Student: How does a small helical binder grip a site where oily side chains and prolines lie among charged arginines, mostly on loops? The target is a 4Fe-4S ferredoxin-type domain-containing protein from Bacillota.

Target sequence: MAAKRVAVVNEARCDRSPFCPARQSCPAGALRQERLGLFRVSAPKVDPDLCTGCGSCTRVCPHGAITVVAR

Starting minibinder: SMKKFSDKNQKAVNKGAKKMLEIHKKNISAMIKKAKKEGGISKEMFMAMLRDFEELALEEIEELGEEAEVTEDDVKDVVAELKAEVEEMPS

The predicted pose of the binder on its target:
């Protein structure tokens, strides 16, 4: 069943850390980070097909960079 | 790609990796210290995150090859220090 909510990342608030609690907490594995070299990664990207809209990532992000919105 | 850089540019890239490892160590340590005071991230979650970080860092070193100024031992030392900090967290 397609969820009615999806996580959205505000990249301007994200510290772009490979050590990301939001990515680790996601039970659906919907957050991915791309390697940019030199131990750099992208902000997490949400796979909308995997995301259930549960909100775990919003609660653990120390920068408040992730919100859940209607889709 | 990295292969198209001149020798001067490649040396700058390799120095950047060591700097980034140091930056990540400091940021992770600060996150652990904050969780010691405020909670929010468990020991188990930190251990899983450190495992993922170590895997990523070791792959990056392999991709840099012989020109890397960061070694596997450097990464393992950083992770071991951070794991010790995590073990100090209350359950």
């Amino acid at each position: 069943m397609a969820a009615k909510r999806v996580a959205v990342v505000n990249e301007a608030r994200c510290d772009r850390s490979p050590f990301c609690p939001a990515r680790q907490s996601c039970p659906a594995g919907a957050l991915r980070q791309e390697r940019l070299g030199l131990f750099r990664v992208s902000a997490p990207k949400v796979d909308p097909d995997l995301c259930t809209g549960c909100g775990s990532c919003t609660r653990v992000c120390p920068h408040g960079a992730i919100t859940v919105v209607a889709r | 790609s990295m292969k198209k850089f001149s020798d001067k540019n490649q040396k700058a890239v390799n120095k950047g990796a060591k700097k980034m490892l140091e930056i990540h160590k400091k940021n992770i340590s600060a996150m652990i210290k904050k969780a010691k005071k405020e909670g929010g991230i468990s020991k188990e979650m930190f251990m899983a995150m450190l495992r993922d970080f170590e895997e990523l860092a070791l792959e990056e070193i392999e991709e840099l090859g012989e020109e890397a100024e960061v070694t596997e031992d450097d990464v393992k030392d950083v992770v071991a220090e951070l794991k010790a900090e995590v073990e100090e967290m209350p359950s």

Tutor: It has to cover nonpolar surface without stranding charges away from water. All structures and binding effects here are computed, not measured. Each mutant alters the binder and is compared with the working design, initially this starting sequence.

Student: Take methionine 31 to valine, leucine 56 to tyrosine and alanine 57 to tryptophan. What do they replace?

Tutor: Met31 touches the target's Phe19 and Pro21, Leu56 its Pro18 and Arg35, and Ala57 its Phe39. The trio is predicted to impair binding and is dropped. No reliable pose emerges. Tryptophan may overcrowd alanine's space, but no mutation is isolated.

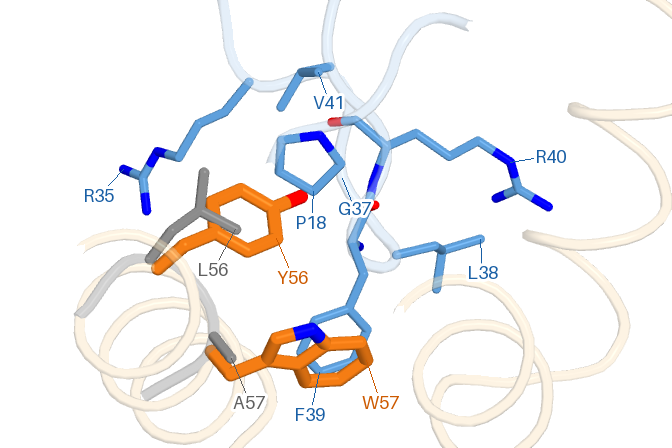
Leucine 56 to tyrosine and alanine 57 to tryptophan, overlaid on the earlier pose near target Pro18, Arg35 and Phe39, with old side chains gray, new ones orange and target residues blue. Here and below, any dashes link polar atoms that lie close in one sampled model; the description keeps to bonds found in a majority of the models.

Student: And methionine 20 to isoleucine, histidine 24 to phenylalanine and lysine 34 to proline?

Tutor: Met20 meets the target's Arg40, and Lys34 grazes its Pro62. His24 touches its Pro18 and hydrogen-bonds to its Phe39 backbone. This set is predicted to be harmful, so the start stays. The pose is uncertain; phenylalanine cannot make that hydrogen bond, and proline may disrupt the first helix.

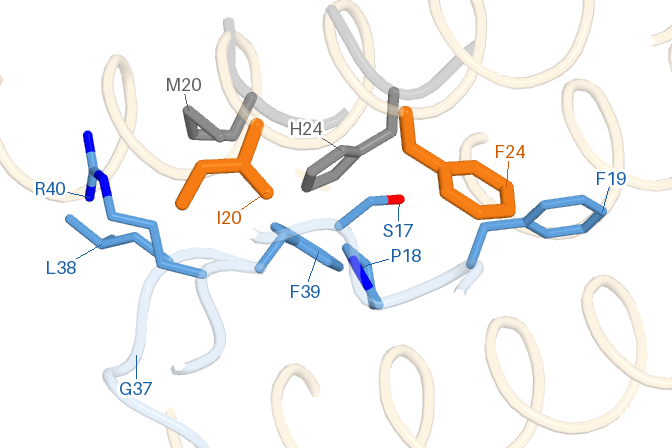
Methionine 20 to isoleucine and histidine 24 to phenylalanine, overlaid on the earlier pose near target Pro18, Phe39 and Arg40.

Student: What about valine 70 to isoleucine?

Tutor: From a binder loop, Val70 reaches the target's Phe39. The mutation is predicted to be harmless, but is not kept. Isoleucine makes the same contact, its extra carbon apparently adding little.

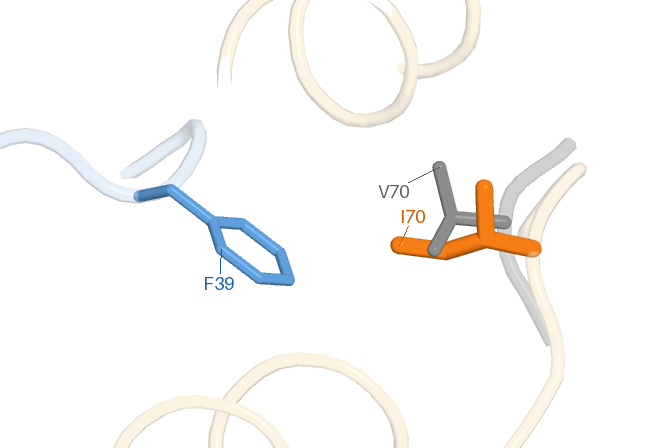
Valine 70 to isoleucine beside target Phe39.

Student: Phenylalanine 46 to leucine?

Tutor: Phe46, in the second helix, rests against the target's Phe19. Predicted binding is essentially unchanged, and phenylalanine stays. Leucine keeps the contact, suggesting an aromatic ring is unnecessary here.

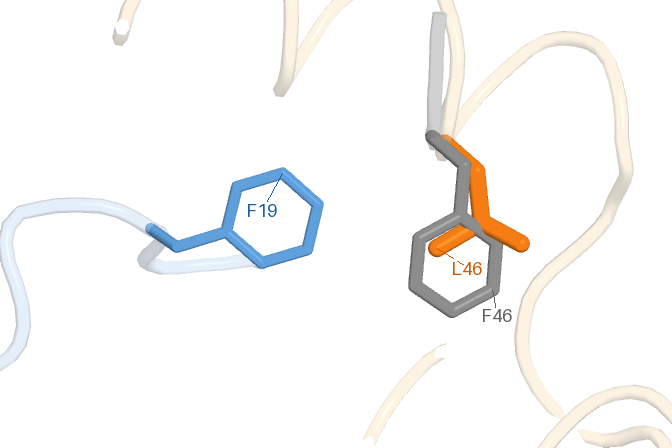
Phenylalanine 46 to leucine beside target Phe19.

Student: How about valine 13 to tyrosine, isoleucine 41 to leucine and leucine 56 to tryptophan?

Tutor: Val13 touches the target's Leu38, loop residue Ile41 its Pro21, and Leu56 its Pro18 and Arg35. Together the mutations are predicted to improve binding, giving a new working design. Tyr13 meets the target's Gly37, Leu41 adds its Val60, and Trp56 extends to its Phe39, Arg40 and Val41. The broad indole plausibly covers more of that loop, though the credit cannot be divided.

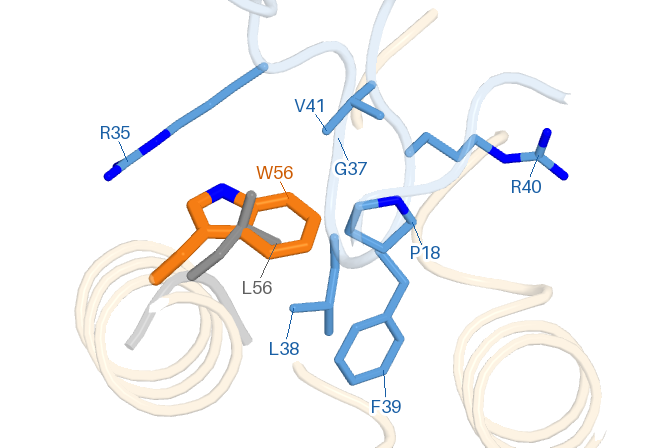
Leucine 56 to tryptophan among target Pro18, Arg35, Phe39, Arg40 and Val41.

Student: What does phenylalanine 53 to arginine do?

Tutor: Phe53 now lies against the target's Pro18, Phe19 and Phe39. Arginine is predicted to impair binding severely and is discarded. The complex has no dependable pose, probably because a charge suits these oily neighbours poorly.

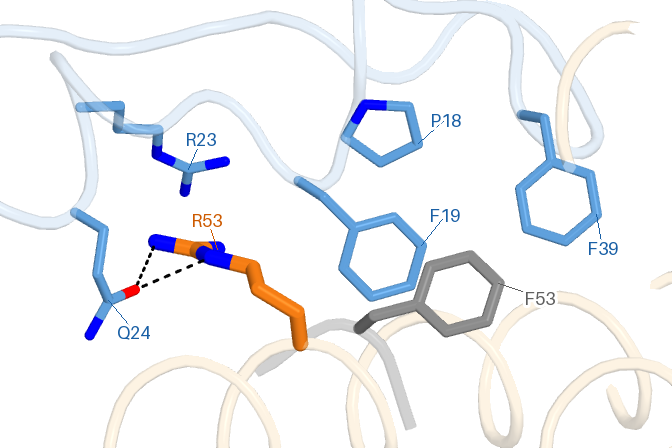
Phenylalanine 53 to arginine near target Pro18, Phe19 and Phe39.

Student: And isoleucine 28 to phenylalanine?

Tutor: Ile28, in the first helix, touches the target's Phe19. This mutation is predicted to be helpful and joins the working design. Phe28 has the same partner, so its ring may simply fit that space better.

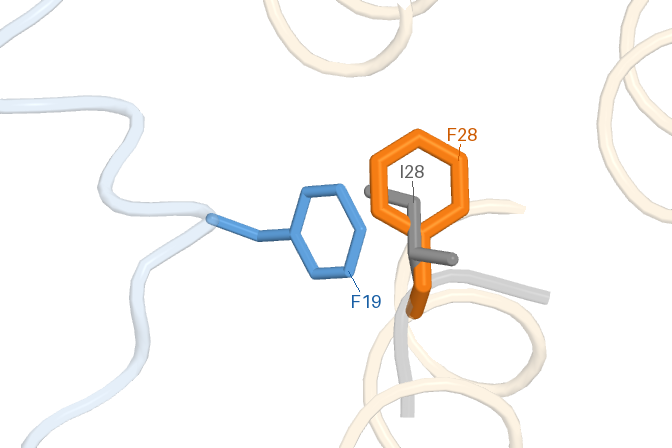
Isoleucine 28 to phenylalanine beside target Phe19.

Student: Phenylalanine 53 to tyrosine?

Tutor: Phe53 still meets the target's Pro18, Phe19 and Phe39. Tyrosine is predicted to be harmful, so it is left out. It keeps the first two partners but loses Phe39. Even a hydroxyl seems unwelcome in this nonpolar spot.

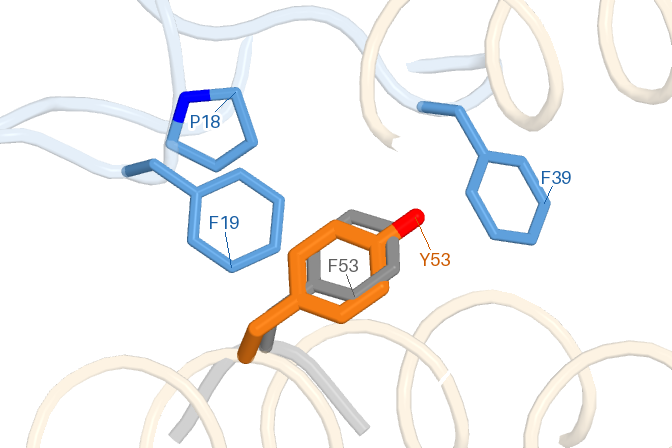
Phenylalanine 53 to tyrosine near target Pro18, Phe19 and Phe39.

Student: What happens with aspartate 52 to leucine?

Tutor: Asp52, in the second helix, forms a salt bridge with the target's Arg23. The swap is predicted to impair binding and is not adopted. Leucine only brushes Arg23, while the binder's Trp56 loses the target's Pro18 and Phe39. In this setting, the charge pair apparently goes uncompensated.

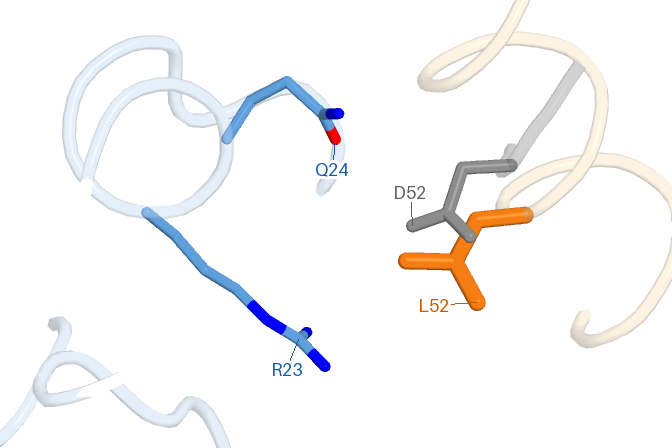
Aspartate 52 to leucine near target Arg23 and Gln24.

Student: Phenylalanine 28 to tryptophan?

Tutor: Phe28 sits against the target's Phe19. Tryptophan is predicted to be very harmful, and phenylalanine remains. With the pose unresolved, I can only infer that the larger ring exceeds the available room.

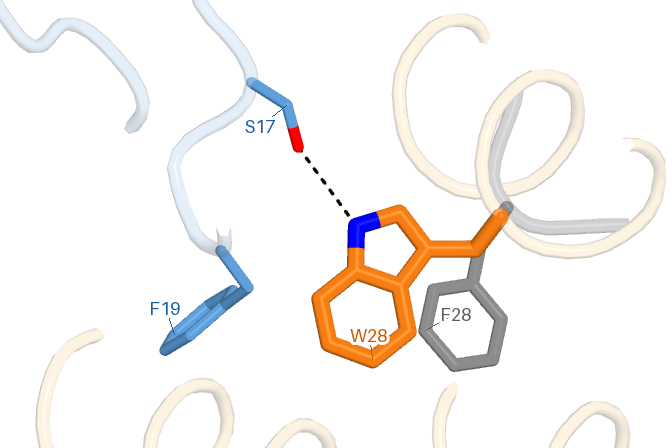
Phenylalanine 28 to tryptophan near target Ser17 and Phe19.

Student: And lysine 34 to tryptophan?

Tutor: Lys34, in the first helix, makes only glancing contact with the target's Pro62. The mutation is predicted to improve binding and is carried forward. Trp34 covers the target's Val60, Cys61 and Pro62. That added nonpolar contact seems to outweigh the lost salt bridges from the binder's Asp52 and Glu60 to the target's Arg23 and Arg35, respectively.

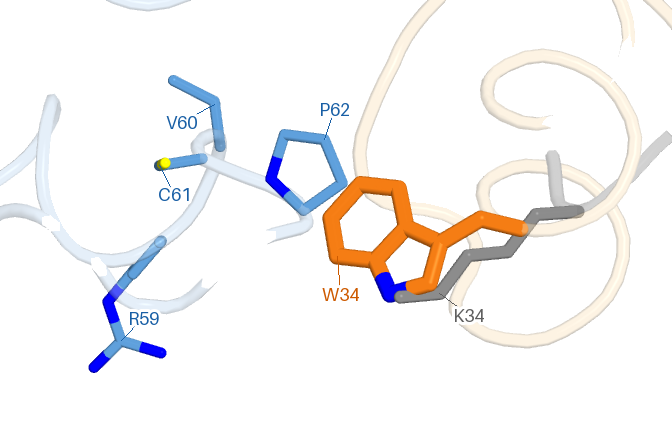
Lysine 34 to tryptophan beside target Val60, Cys61 and Pro62.

Student: Consider phenylalanine 28 to alanine, phenylalanine 53 to valine and leucine 64 to valine.

Tutor: Phe28 touches the target's Phe19, Phe53 its Pro18, Phe19 and Phe39, and Leu64 its Leu38. The combination is predicted to impair binding greatly and is set aside. Ala28 still reaches Phe19, but Val53 loses Phe39 and Val64 has no lasting partner. Shrinking all three probably leaves gaps.

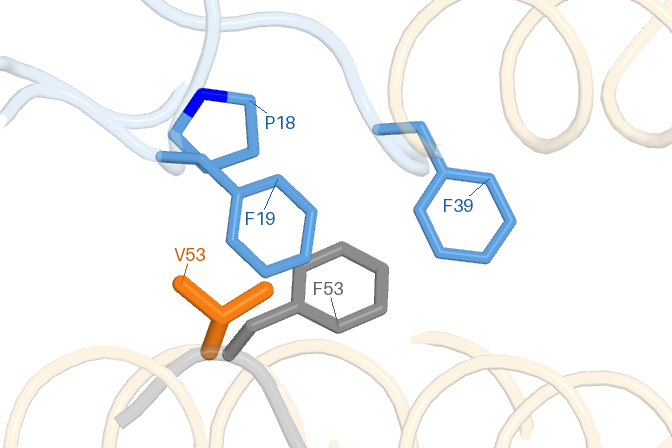
Phenylalanine 53 to valine near target Pro18, Phe19 and Phe39.

Student: What of alanine 17 to valine, phenylalanine 28 to leucine and glutamate 60 to valine?

Tutor: Ala17 meets the target's Phe39 and Phe28 its Phe19, while Glu60 skims its Arg35 and Leu38. These are predicted to be strongly harmful, and none is kept. No trustworthy pose appears. Valine favors helices less than alanine or glutamate does, which may contribute.

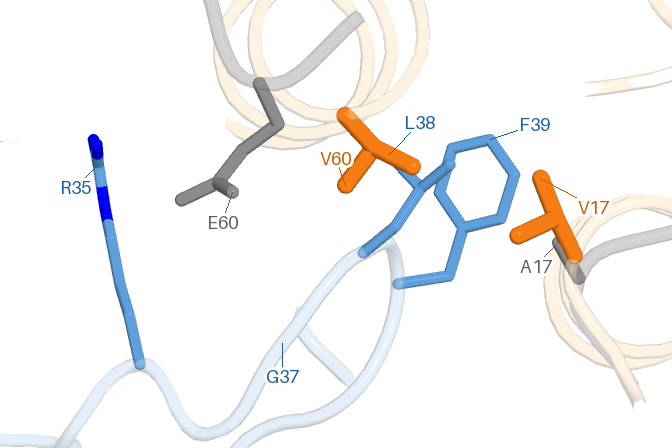
Alanine 17 to valine and glutamate 60 to valine, overlaid on the earlier pose near target Arg35, Leu38 and Phe39.

Student: Leucine 21 to arginine, phenylalanine 28 to methionine and isoleucine 61 to valine?

Tutor: Leu21 contacts the target's Phe39, Phe28 its Phe19, and Ile61 its Leu38. The mutant is predicted to impair binding sharply, so the working design stands. Met28 keeps Phe19 and Val61 shifts to Phe39, but Arg21 finds no stable partner. The binder's His24, Phe53 and Val75 also lose their packing against Phe39, a loosening that may outweigh the restored salt bridges.

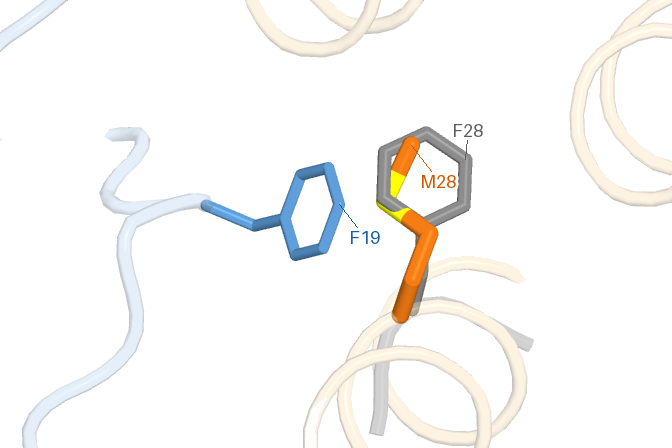
Phenylalanine 28 to methionine beside target Phe19.

Student: How about leucine 41 to isoleucine with aspartate 52 to leucine?

Tutor: Leu41 touches the target's Pro21 and Val60, and Asp52 now only skirts its Arg23 and Gln24. The pair is predicted to be helpful and enters the working design. Ile41 keeps both partners, while Leu52 reaches the target's Phe19, as does the binder's Trp56.

Student: Why does leucine 52 fare differently here?

Tutor: Perhaps because aspartate no longer has a salt bridge to lose. Position 41 changes too, however, so neither mutation earns sole credit.

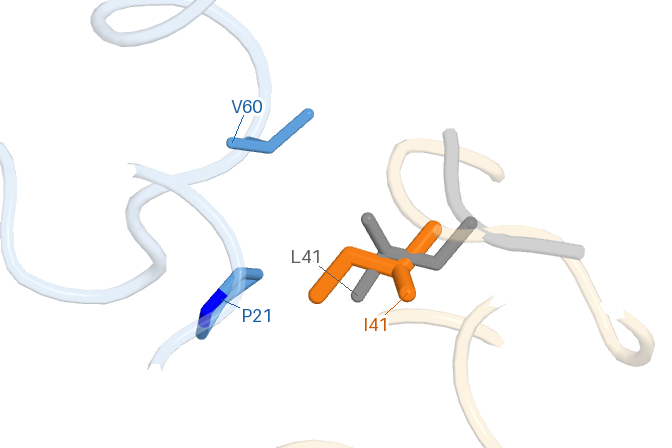
Leucine 41 to isoleucine beside target Pro21 and Val60.

Student: And isoleucine 41 to arginine?

Tutor: Ile41 rests on the target's Pro21 and Val60. Arginine is predicted to be highly harmful and is rejected. The model settles on no convincing pose; a long, charged side chain probably mismatches this nonpolar patch.

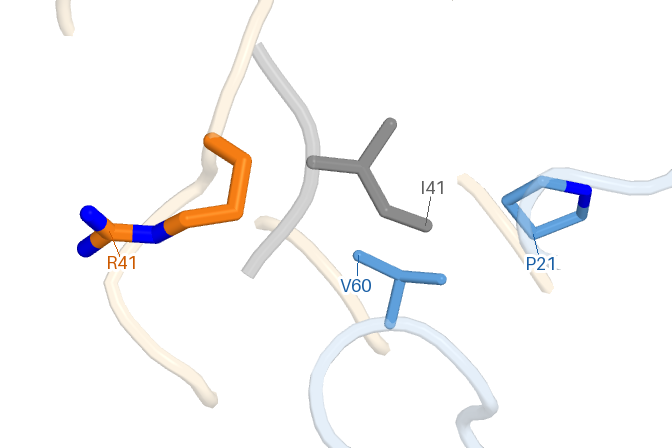
Isoleucine 41 to arginine, overlaid on the earlier pose near target Pro21 and Val60.

Student: Histidine 24 to asparagine?

Tutor: His24 touches the target's Pro18 and hydrogen-bonds to its Phe39 backbone. The change is predicted to impair binding, so histidine stays. Asn24 preserves both interactions, leaving the contacts unable to explain the loss.

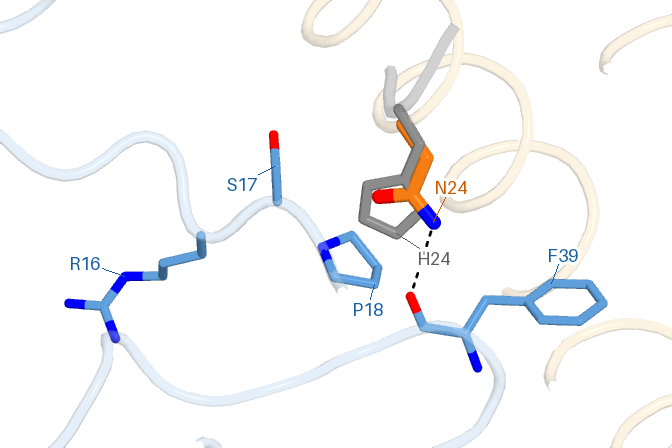
Histidine 24 to asparagine near target Pro18 and Phe39.

Student: What about phenylalanine 28 to isoleucine, tryptophan 34 to lysine and phenylalanine 46 to valine?

Tutor: Phe28 now just grazes the target's Pro18, Trp34 covers its Val60, Cys61 and Pro62, and Phe46 has no persistent target contact. This mutant is predicted to impair binding substantially and is dropped. Ile28 brushes the target's Ser17, and Val46 stays clear. Lys34 touches Pro62 and hydrogen-bonds to its backbone, but loses Val60 and Cys61. Undoing two earlier gains likely matters, though their shares are unknown.

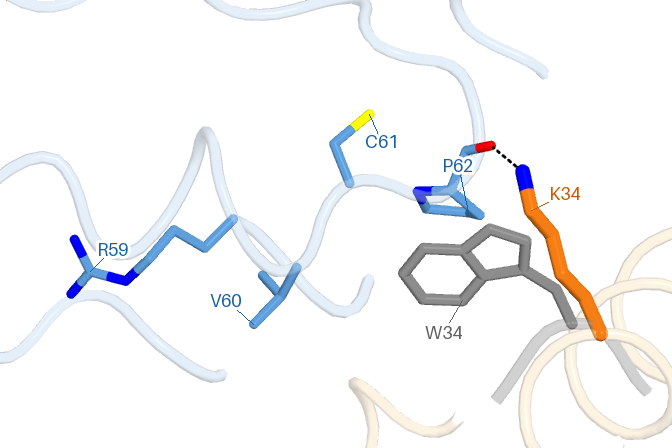
Tryptophan 34 to lysine near target Val60, Cys61 and Pro62.

Student: Isoleucine 41 to proline?

Tutor: Ile41 again starts against the target's Pro21 and Val60. Proline is predicted to be very harmful and is not retained. It keeps both partners, but the binder's Tyr13 and Ala17 lose the target's Leu38, and its Asn27 loses the target's Asp15. A constrained loop may shift how the helices sit.

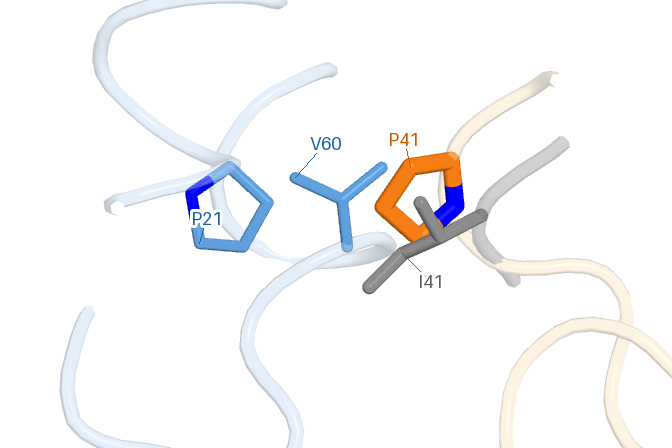
Isoleucine 41 to proline beside target Pro21 and Val60.

Student: Which design comes out best overall?

Tutor: The working design with Tyr13, Phe28, Trp34, Leu52 and Trp56, and with Ile41 restored. It is predicted to bind far better than the start, and its modelled interface is confident.

Final sequence: SMKKFSDKNQKAYNKGAKKMLEIHKKNFSAMIKWAKKEGGISKEMFMAMLRLFEEWALEEIEELGEEAEVTEDDVKDVVAELKAEVEEMPS

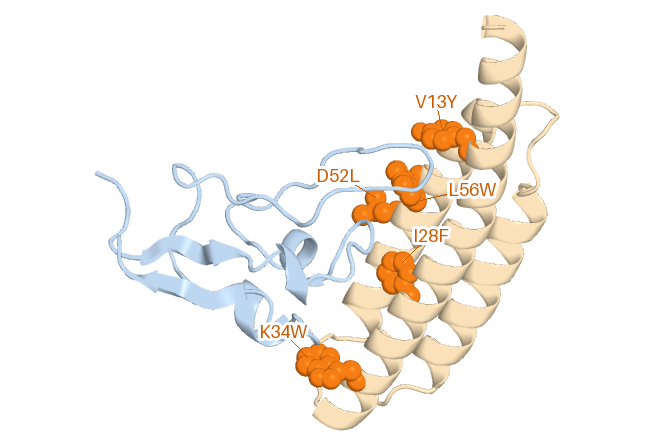
The final complex, with the target pale blue, the binder pale orange and side chains that differ from the start as orange spheres.

Student: So what does this target want from a binder?

Tutor: The predictions favor broad nonpolar coverage of the target's Pro18, Phe19, Leu38 and Phe39. On the binder, that means phenylalanine at 53 and tryptophan at 56, supported by Tyr13, Ala17, Met20, Ala57, Ile61 and Leu64, although several of these are never varied alone. Phenylalanine is preferred at 28 despite little final target contact. Toward the target's Pro21, Val60 and Pro62, the predictions favor tryptophan at 34 and isoleucine or leucine at 41, alongside Met31, Met45 and Met49.

Polar groups fit where they have partners: the binder's His24 with the target's Phe39 backbone, and its Glu60 and Glu63 with the target's Arg35. Position 52 depends on context, with leucine favored only alongside Trp34 and Ile41. The predictions argue against arginine or tyrosine at 53, arginine or proline at 41, tryptophan at 28, asparagine at 24, and shrinking several nonpolar side chains at once.